Fitting a nanobody to a bacterial PDZ domain

A phenylalanine sits midway along a short strand at the heart of this binding site, with loops and the end of a helix nearby. It belongs to the target, the PDZ domain of the probable serine protease Do-like from Buchnera aphidicola subsp. Acyrthosiphon pisum. All structures and binding outcomes here come from computation, and none has been measured.

Target sequence: KHNLNSENDYIGIEGVDLSDYIFNEQKVIKVDNVKPHTPASKIGFKKDDIILNVNQKLISNVDELKKFLHSKPKILVFNIKRG

Starting nanobody sequence: QVQLQESGGGLVQPGGSLRLSCAASGFTFDGVYMSWVRQAPGEGREWVSVILPDGEEPYYVDSVKGRFTIARDNVKNTLYLLMDSLKSDDTAVYYCAKSSFDVILIQNMYWGQGTQVTVSS

Computed backbone of the complex, before any changes:
């Protein structure tokens, strides 16, 4: 179970820095940094991951991701491009 | 050591049914989220379904809702996918996968070896 004291503070996952990004002419989200020994690192995020969708919903920027997480879905399935 | 072994794939006609099974060992099965993921030829991996550790509130990709049912047997450490009304678009290798978290990265899951499902039109 991930760290509950950091859940949904800002984007719902502690230890990851995200930025708006463009990949193949599509607005997406990039993982800029993952702090070691945090929920984000334990979940398996790595620096330079590209978040393509969450729960099959295309999310174009960090603000949209925050709005989606505010709805408090019971499970989050990230589809990412790595490398 | 984690082991996931899928079975039950095969060749079926459109509209047909299959039941996939995944025998799991090497971890506490009732403590993890279990998923089915598929990969069609020439495509990336697509998440299909996930089921919570206690078997409650399964979630499905929209394209399979109403046709596929995920289930788990925590006594036999087995995950199932019951597939009905199969379409040619369902042709793929189906993988059993696990995650210890309610936040799932498709690319960071432990995978089985897969079982081929072919729906010939």
């Amino acid at each position: 179970k991930h760290n509950l004291n950091s859940e949904n503070d800002y984007i719902g996952i502690e230890g990851v820095d995200l930025s708006d990004y463009i990949f193949n002419e599509q607005k997406v989200i990039k993982v800029d940094n993952v702090k070691p020994h945090t929920p984000a690192s334990k979940i398996g995020f790595k620096k330079d991951d590209i978040i393509l969708n969450v729960n099959q919903k295309l999310i174009s920027n960090v603000d949209e991701l925050k709005k989606f997480l505010h709805s408090k879905p019971k499970i989050l399935v990230f589809n990412i491009k790595r490398g | 050591q984690v082991q996931l072994q899928e079975s039950g794939g095969g060749l079926v006609q459109p509209g047909g049914s299959l039941r996939l099974s995944c025998a799991a060992s090497g971890f506490t099965f009732d403590g993890v989220y279990m998923s089915w993921v598929r990969q069609a030829p020439g495509e990336g991996r697509e998440w299909v379904s996930v089921i919570l550790p206690d078997g409650e509130e399964p979630y499905y990709v929209d394209s399979v809702k109403g046709r596929f049912t995920i289930a788990r047997d925590n006594v036999k450490n087995t995950l199932y996918l019951l597939m009905d009304s199969l379409k040619s678009d369902d042709t793929a290798v189906y993988y059993c996968a696990k995650s210890s978290f309610d936040v799932i990265l498709i690319q960071n899951m432990y995978w089985g070896q897969g079982t081929q499902v072919t729906v010939s039109s």

Residues are numbered sequentially along each chain, not by an antibody scheme, and all mutations are in the binder. That phenylalanine is the target's Phe78. At the start, the binder's CDR3 loop lies alongside its strand, making backbone hydrogen bonds with target Leu76 and Phe78. CDR1, CDR2 and the framework cover target Gln56, Lys74, Ile75 and Val77.

Problem: True or false: is the S100A+F101M+L105W variant predicted to outperform the starting design?

Solution: False, it is predicted to underperform. In the original CDR3, Ser100 has no steady contact, Phe101 rests on target His2, Lys42 and Ile43, and Leu105 nestles among target Ile43, Gly44, Phe45, Phe78 and Ile80. The variant cannot be placed reliably. Tryptophan may be too bulky for the leucine's niche, but no single mutation can be blamed.

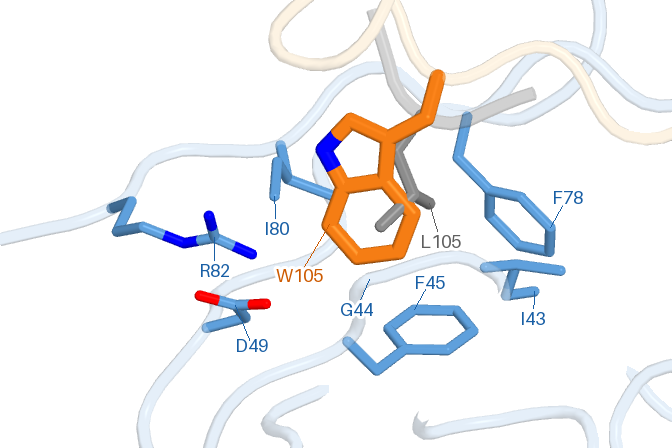
L105W, with the old side chain gray, the new one orange, and target residues including Ile43, Phe45, Phe78 and Ile80 blue. The close-ups each come from a single predicted structure, whose polar contacts are dashed; only those that persist from model to model count as bonds in the text.

Problem: Would ordering F101I+L105H+N108D give me a better predicted binder than I have now?

Solution: No, a worse one is predicted. Besides replacing the same CDR3 phenylalanine and leucine, this removes Asn108, which hydrogen-bonds to the backbone of target Ile43. No dependable pose emerges, so it is only an inference that polar histidine suits the greasy niche poorly.

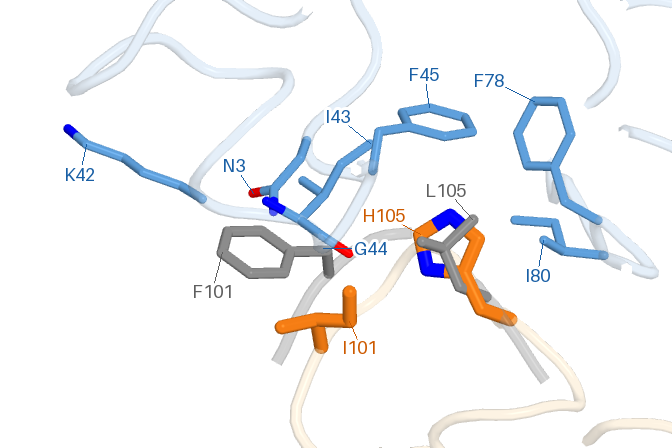
L105H and F101I near target Lys42, Ile43, Phe45 and Phe78.

Problem: Is V103L+I104M+L105S expected to improve binding, or is it a liability?

Solution: It is a predicted liability. In CDR3, Val103 lies against target Ile43, Leu76 and Phe78, while Ile104 touches target Ile75 and Val77 and pairs its backbone with the strand. The new contacts are uncertain, but reshaping both while shrinking Leu105 to a polar serine plausibly spoils a close hydrophobic fit.

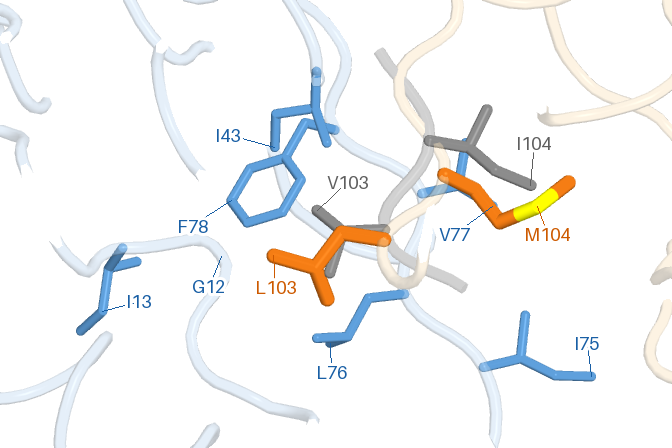
V103L and I104M near target Ile43, Leu76, Val77 and Phe78.

Problem: With Q107M, does the modelled binder become less sticky toward the target?

Solution: No, it is predicted to be about equally sticky, and the starting design stays. Gln107 in CDR3 touches target Ile80 and hydrogen-bonds to its backbone and to target Asn79. Methionine cannot replace those bonds, and with its placement uncertain, the contacts do not explain the tie.

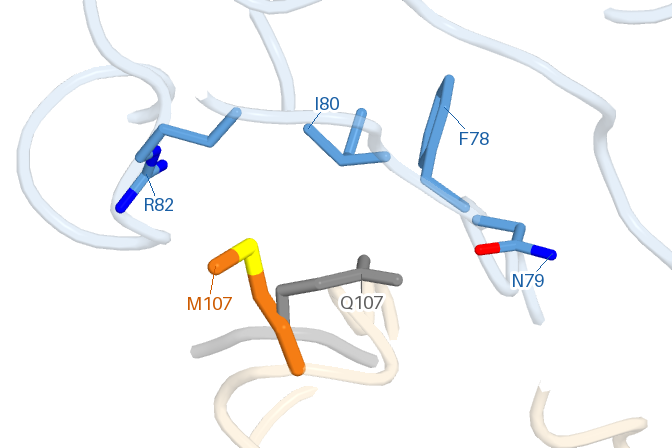
Q107M near target Phe78, Asn79, Ile80 and Arg82.

Problem: What effect does D102N have on predicted affinity?

Solution: Predicted affinity increases, making this the best design so far. Asp102 in CDR3 bonds only through its backbone, to target Leu76. Asparagine keeps that bond and adds one to the backbone of target Lys74, probably because its amide can donate a hydrogen bond where aspartate cannot. Meanwhile, binder Leu52 gains a contact with target Ile75 and binder Ile104 loses one.

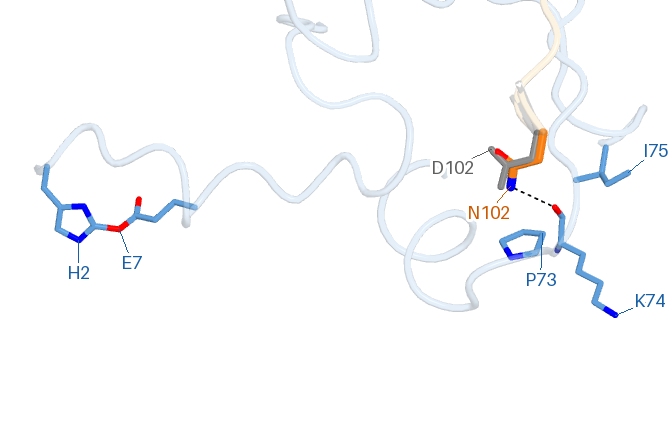
D102N near target Pro73, Lys74 and Ile75.

Problem: True or false: is N102R predicted to outperform the best design so far?

Solution: True, it is predicted to bind better, and it is carried forward. Arginine preserves the backbone pairing with target Leu76, while the other hydrogen bond moves from the backbone of target Lys74 to that of Pro73. A longer hydrogen-bond donor may reach this loop more comfortably.

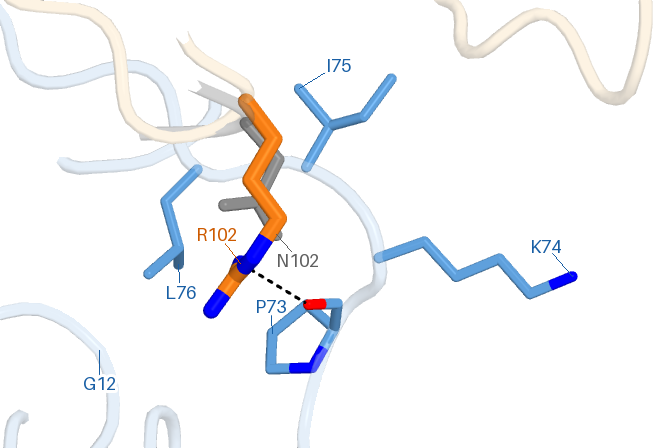
N102R near target Gly12, Pro73, Lys74 and Leu76.

Problem: Would ordering L52S+P58T+I106N give me a better predicted binder?

Solution: No, a far worse one is predicted. In CDR2, Ser52 loses the leucine's contact with target Ile75, and position 58 has no steady contact either way. In CDR3, Asn106 gives up packing against target Val77 and Phe78 but hydrogen-bonds to target Asn79 and the Ile80 backbone. Losing hydrophobic contact in two places may be costly here, though the trial cannot separate the mutations.

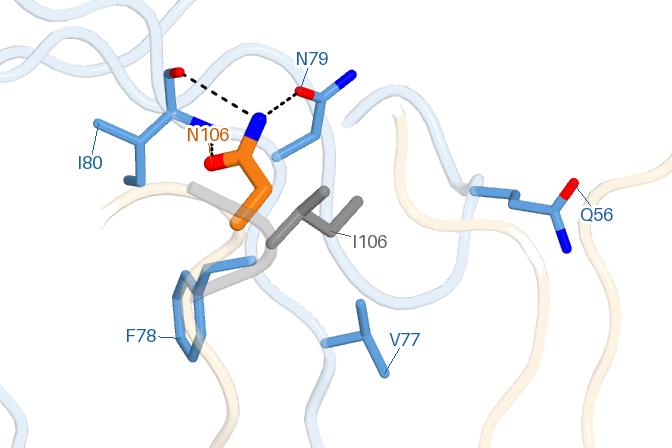
I106N near target Val77, Phe78, Asn79 and Ile80.

Problem: Is G31K+F101Y+I106A expected to improve binding, or is it a liability?

Solution: It is a predicted liability. Position 31 in CDR1 stays off the target, and Tyr101 settles against target Lys42 and Ile43, where the phenylalanine by now only grazes Lys42. Binder Ala106 keeps its backbone bond but loses all packing against target Val77, Phe78 and Asn79, a likely though unproven source of the decline.

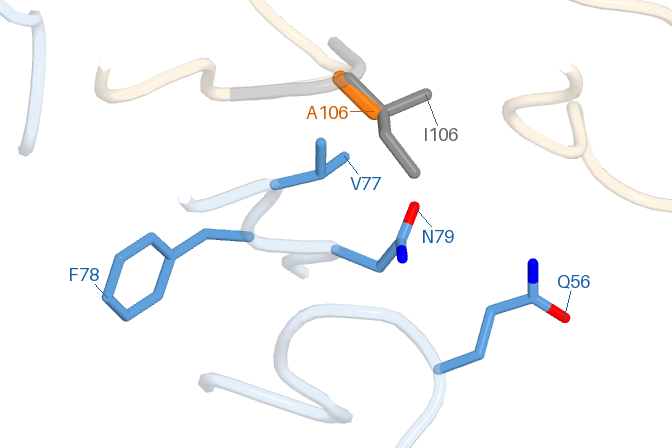
I106A near target Gln56, Val77, Phe78 and Asn79.

Problem: With Q107T, does the modelled binder become less sticky?

Solution: Yes, it is predicted to be far less sticky. Threonine still touches target Ile80, but the hydrogen bonds to that residue's backbone and to target Asn79 disappear. The shorter side chain seems unable to reach partners that matter in this version of the binder.

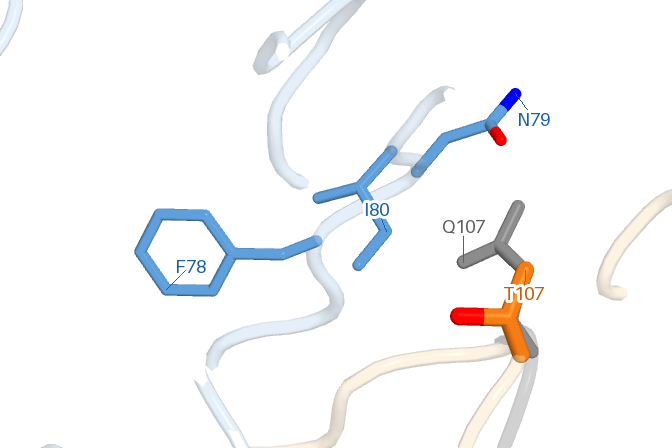
Q107T near target Phe78, Asn79 and Ile80.

Problem: What effect does P58T have on predicted affinity?

Solution: Predicted affinity decreases. Neither residue at this CDR2 position steadily touches the target, and binder Asn108 even gains hydrogen bonds to target Arg82 and the Gly44 backbone. The contacts do not account for the loss.

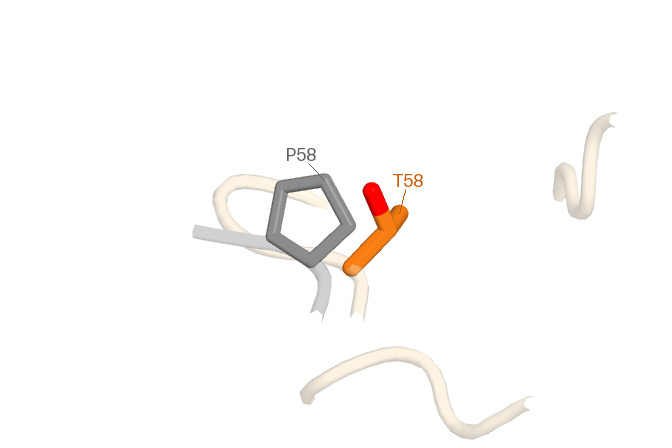
P58T, with no target residue close enough to draw.

Problem: True or false: is E57D+P58T+I106N predicted to outperform the best design so far?

Solution: True, it is predicted to bind better, and all three mutations are kept. Asp57 in CDR2 retains the salt bridge to target Lys74, though without the glutamate's packing. Binder Asn106 again trades hydrophobic contact for hydrogen bonds to target Asn79 and the Ile80 backbone. Elsewhere, the backbones of binder Tyr60 and Asp62 bond to target Gln56, binder Phe101 regains target Ile43, and binder Leu52 eases off target Ile75. Since P58T+I106N fares badly alongside L52S, its value appears to depend on the accompanying CDR2 residues.

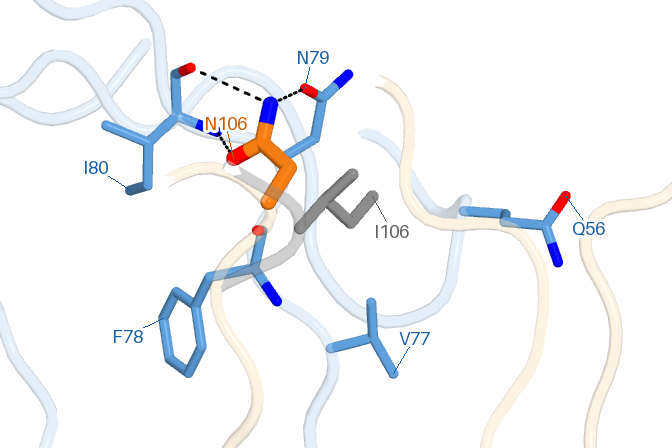
I106N near target Gln56, Val77, Asn79 and Ile80.

Problem: Would ordering L52S+Q107T+N108D give me a better predicted binder than I have now?

Solution: Yes, a better one is predicted, and it becomes the best design so far. Binder Ser52, like the leucine it replaces, only brushes target Ile75, and Asp108 goes from no steady contact to grazing target Ile43. Thr107 stays against target Ile80 and Arg82 but loses the hydrogen bond to the Ile80 backbone. Binder Tyr59 gains contact with target Asn55 and Val77, and Leu105 with target Ile80, while the binder loses the Asp57 salt bridge, the Tyr60 bond and an Ile104 contact with target Ile75.

Why is Q107T tolerable now? Perhaps binder Asn106 already satisfies target Asn79 and the Ile80 backbone, leaving the glutamine dispensable. None of the three mutations can be credited alone.

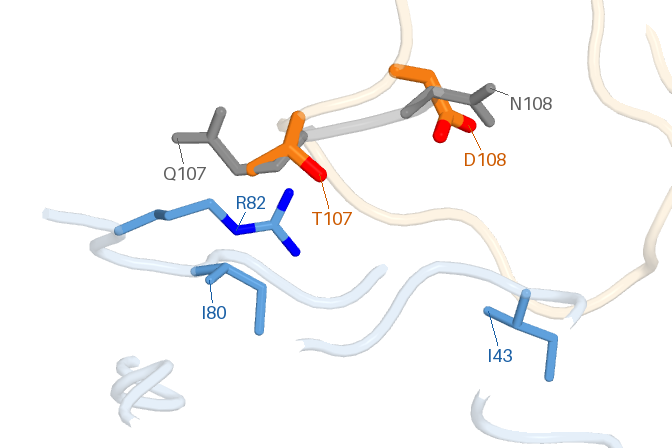
Q107T and N108D near target Ile43, Ile80 and Arg82.

Problem: Is D30S expected to improve binding, or is it a liability?

Solution: Neither; it is predicted to be about neutral and is not kept. Neither aspartate nor serine at this CDR1 position holds a target contact, so removing the charge probably changes little at the interface.

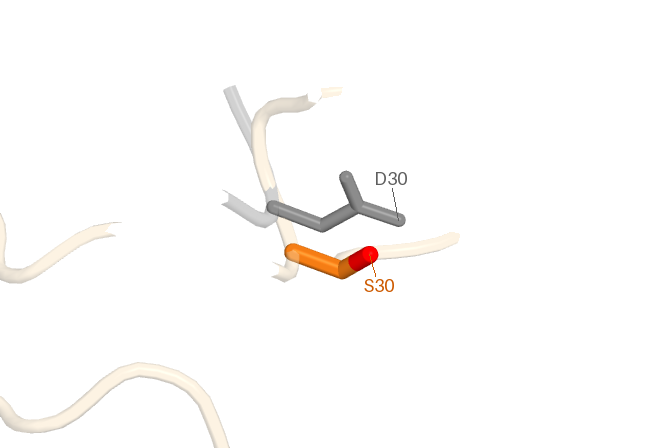
D30S, with no target residue close enough to draw.

Problem: With G31N, does the modelled binder become less sticky?

Solution: No, it is predicted to be about as sticky, and glycine stays. The added amide in CDR1 finds no lasting partner on the target, just as glycine has none.

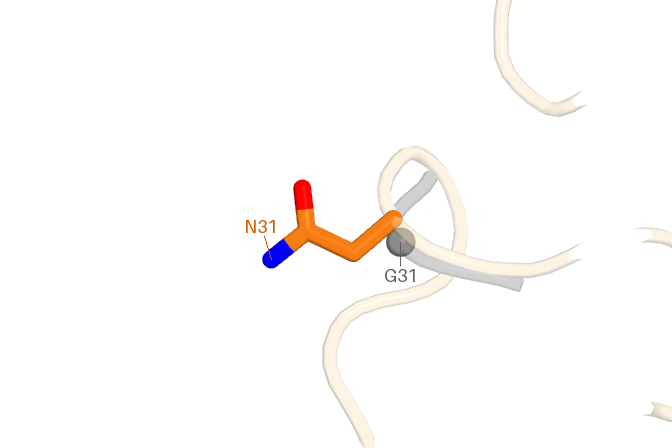
G31N, with no target residue close enough to draw.

Problem: What effect does Y33P+Y59D+L105I have on predicted affinity?

Solution: Predicted affinity decreases sharply. Tyr33 in CDR1 and Tyr59 in CDR2 both cover target Ile75, and the latter also reaches target Asn55 and Val77. The variant has no trustworthy pose. Removing both rings probably uncovers a hydrophobic patch, and isoleucine's different branching may fit the niche of binder Leu105 less well.

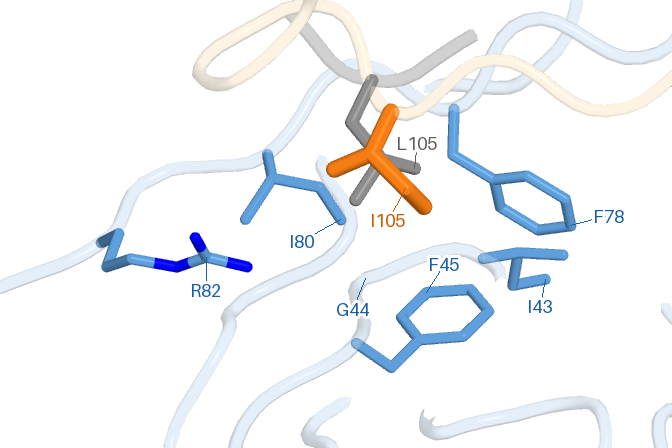
L105I near target Ile43, Phe45, Phe78 and Ile80.

Problem: True or false: is Y33D+D57L+R102W predicted to outperform the best design so far?

Solution: False, it is predicted to underperform by a wide margin. Binder positions 33 and 57 lose touch with target Ile75 and Lys74, respectively. Trp102 lies against both and keeps the backbone pairing, but lacks arginine's bond to target Pro73. The binder shifts: its Trp47 meets target Ile75, its Tyr59 leaves target Asn55 and Val77, and its Val61 leaves target Gln56. Together, the mutations seem to unsettle the wider interface.

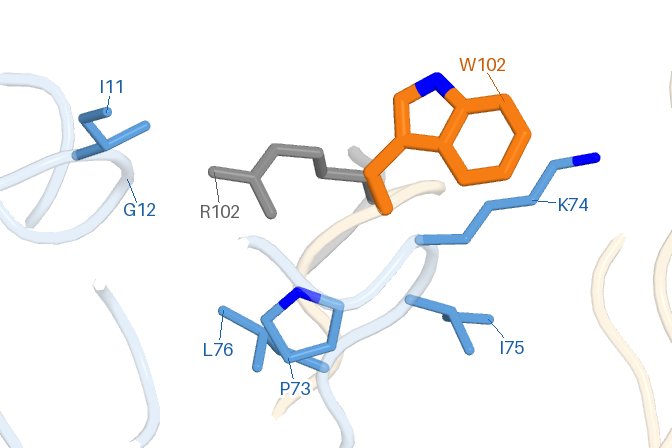
R102W near target Pro73, Lys74, Ile75 and Leu76.

Problem: Would ordering V103S give me a better predicted binder?

Solution: No, a far worse one is predicted. Val103 in CDR3 fits among target Ile13, Ile43, Leu76 and Phe78, whereas serine touches only Ile43. Because the mutation stands alone, it strongly suggests that this pocket needs nonpolar filling.

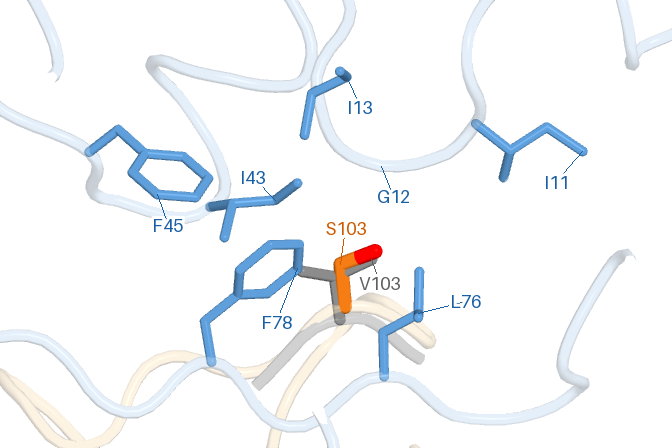
V103S near target Ile13, Ile43, Leu76 and Phe78.

The best design overall carries L52S+E57D+P58T+D102R+I106N+Q107T+N108D. It is predicted to bind far better than the start, with a confidently modelled interface.

Final sequence: QVQLQESGGGLVQPGGSLRLSCAASGFTFDGVYMSWVRQAPGEGREWVSVISPDGEDTYYVDSVKGRFTIARDNVKNTLYLLMDSLKSDDTAVYYCAKSSFRVILNTDMYWGQGTQVTVSS

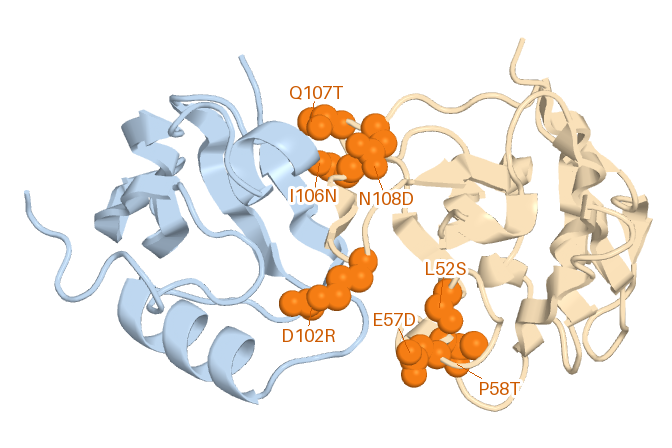
The whole final complex, with the target pale blue, the binder pale orange and side chains that differ from the start as orange spheres.

The predictions favor a CDR3 that pairs its backbone with target Leu76 and Phe78 through binder positions 102, 104 and 106. They favor valine at 103 and leucine at 105 for the hydrophobic surface between strand and helix, although 105 is never changed alone. At 102 they prefer a hydrogen-bond donor, with arginine the best tried. They also seem to want an amide at 106 or 107 to engage target Asn79 and the Ile80 backbone. Around this core, binder Phe101 rests on the helix, while Tyr33, Trp47, Val50 and Tyr59 cover target Ile75 and Val77.

The predictions argue against a small polar residue at 103, against combinations that replace binder Leu105 or strip away those tyrosines, and against threonine at 107 when 106 offers no side-chain hydrogen bonds. The changes tried at binder positions 30 and 31 offer little, and those at 52, 58, 106 and 107 are best judged together with their neighbors.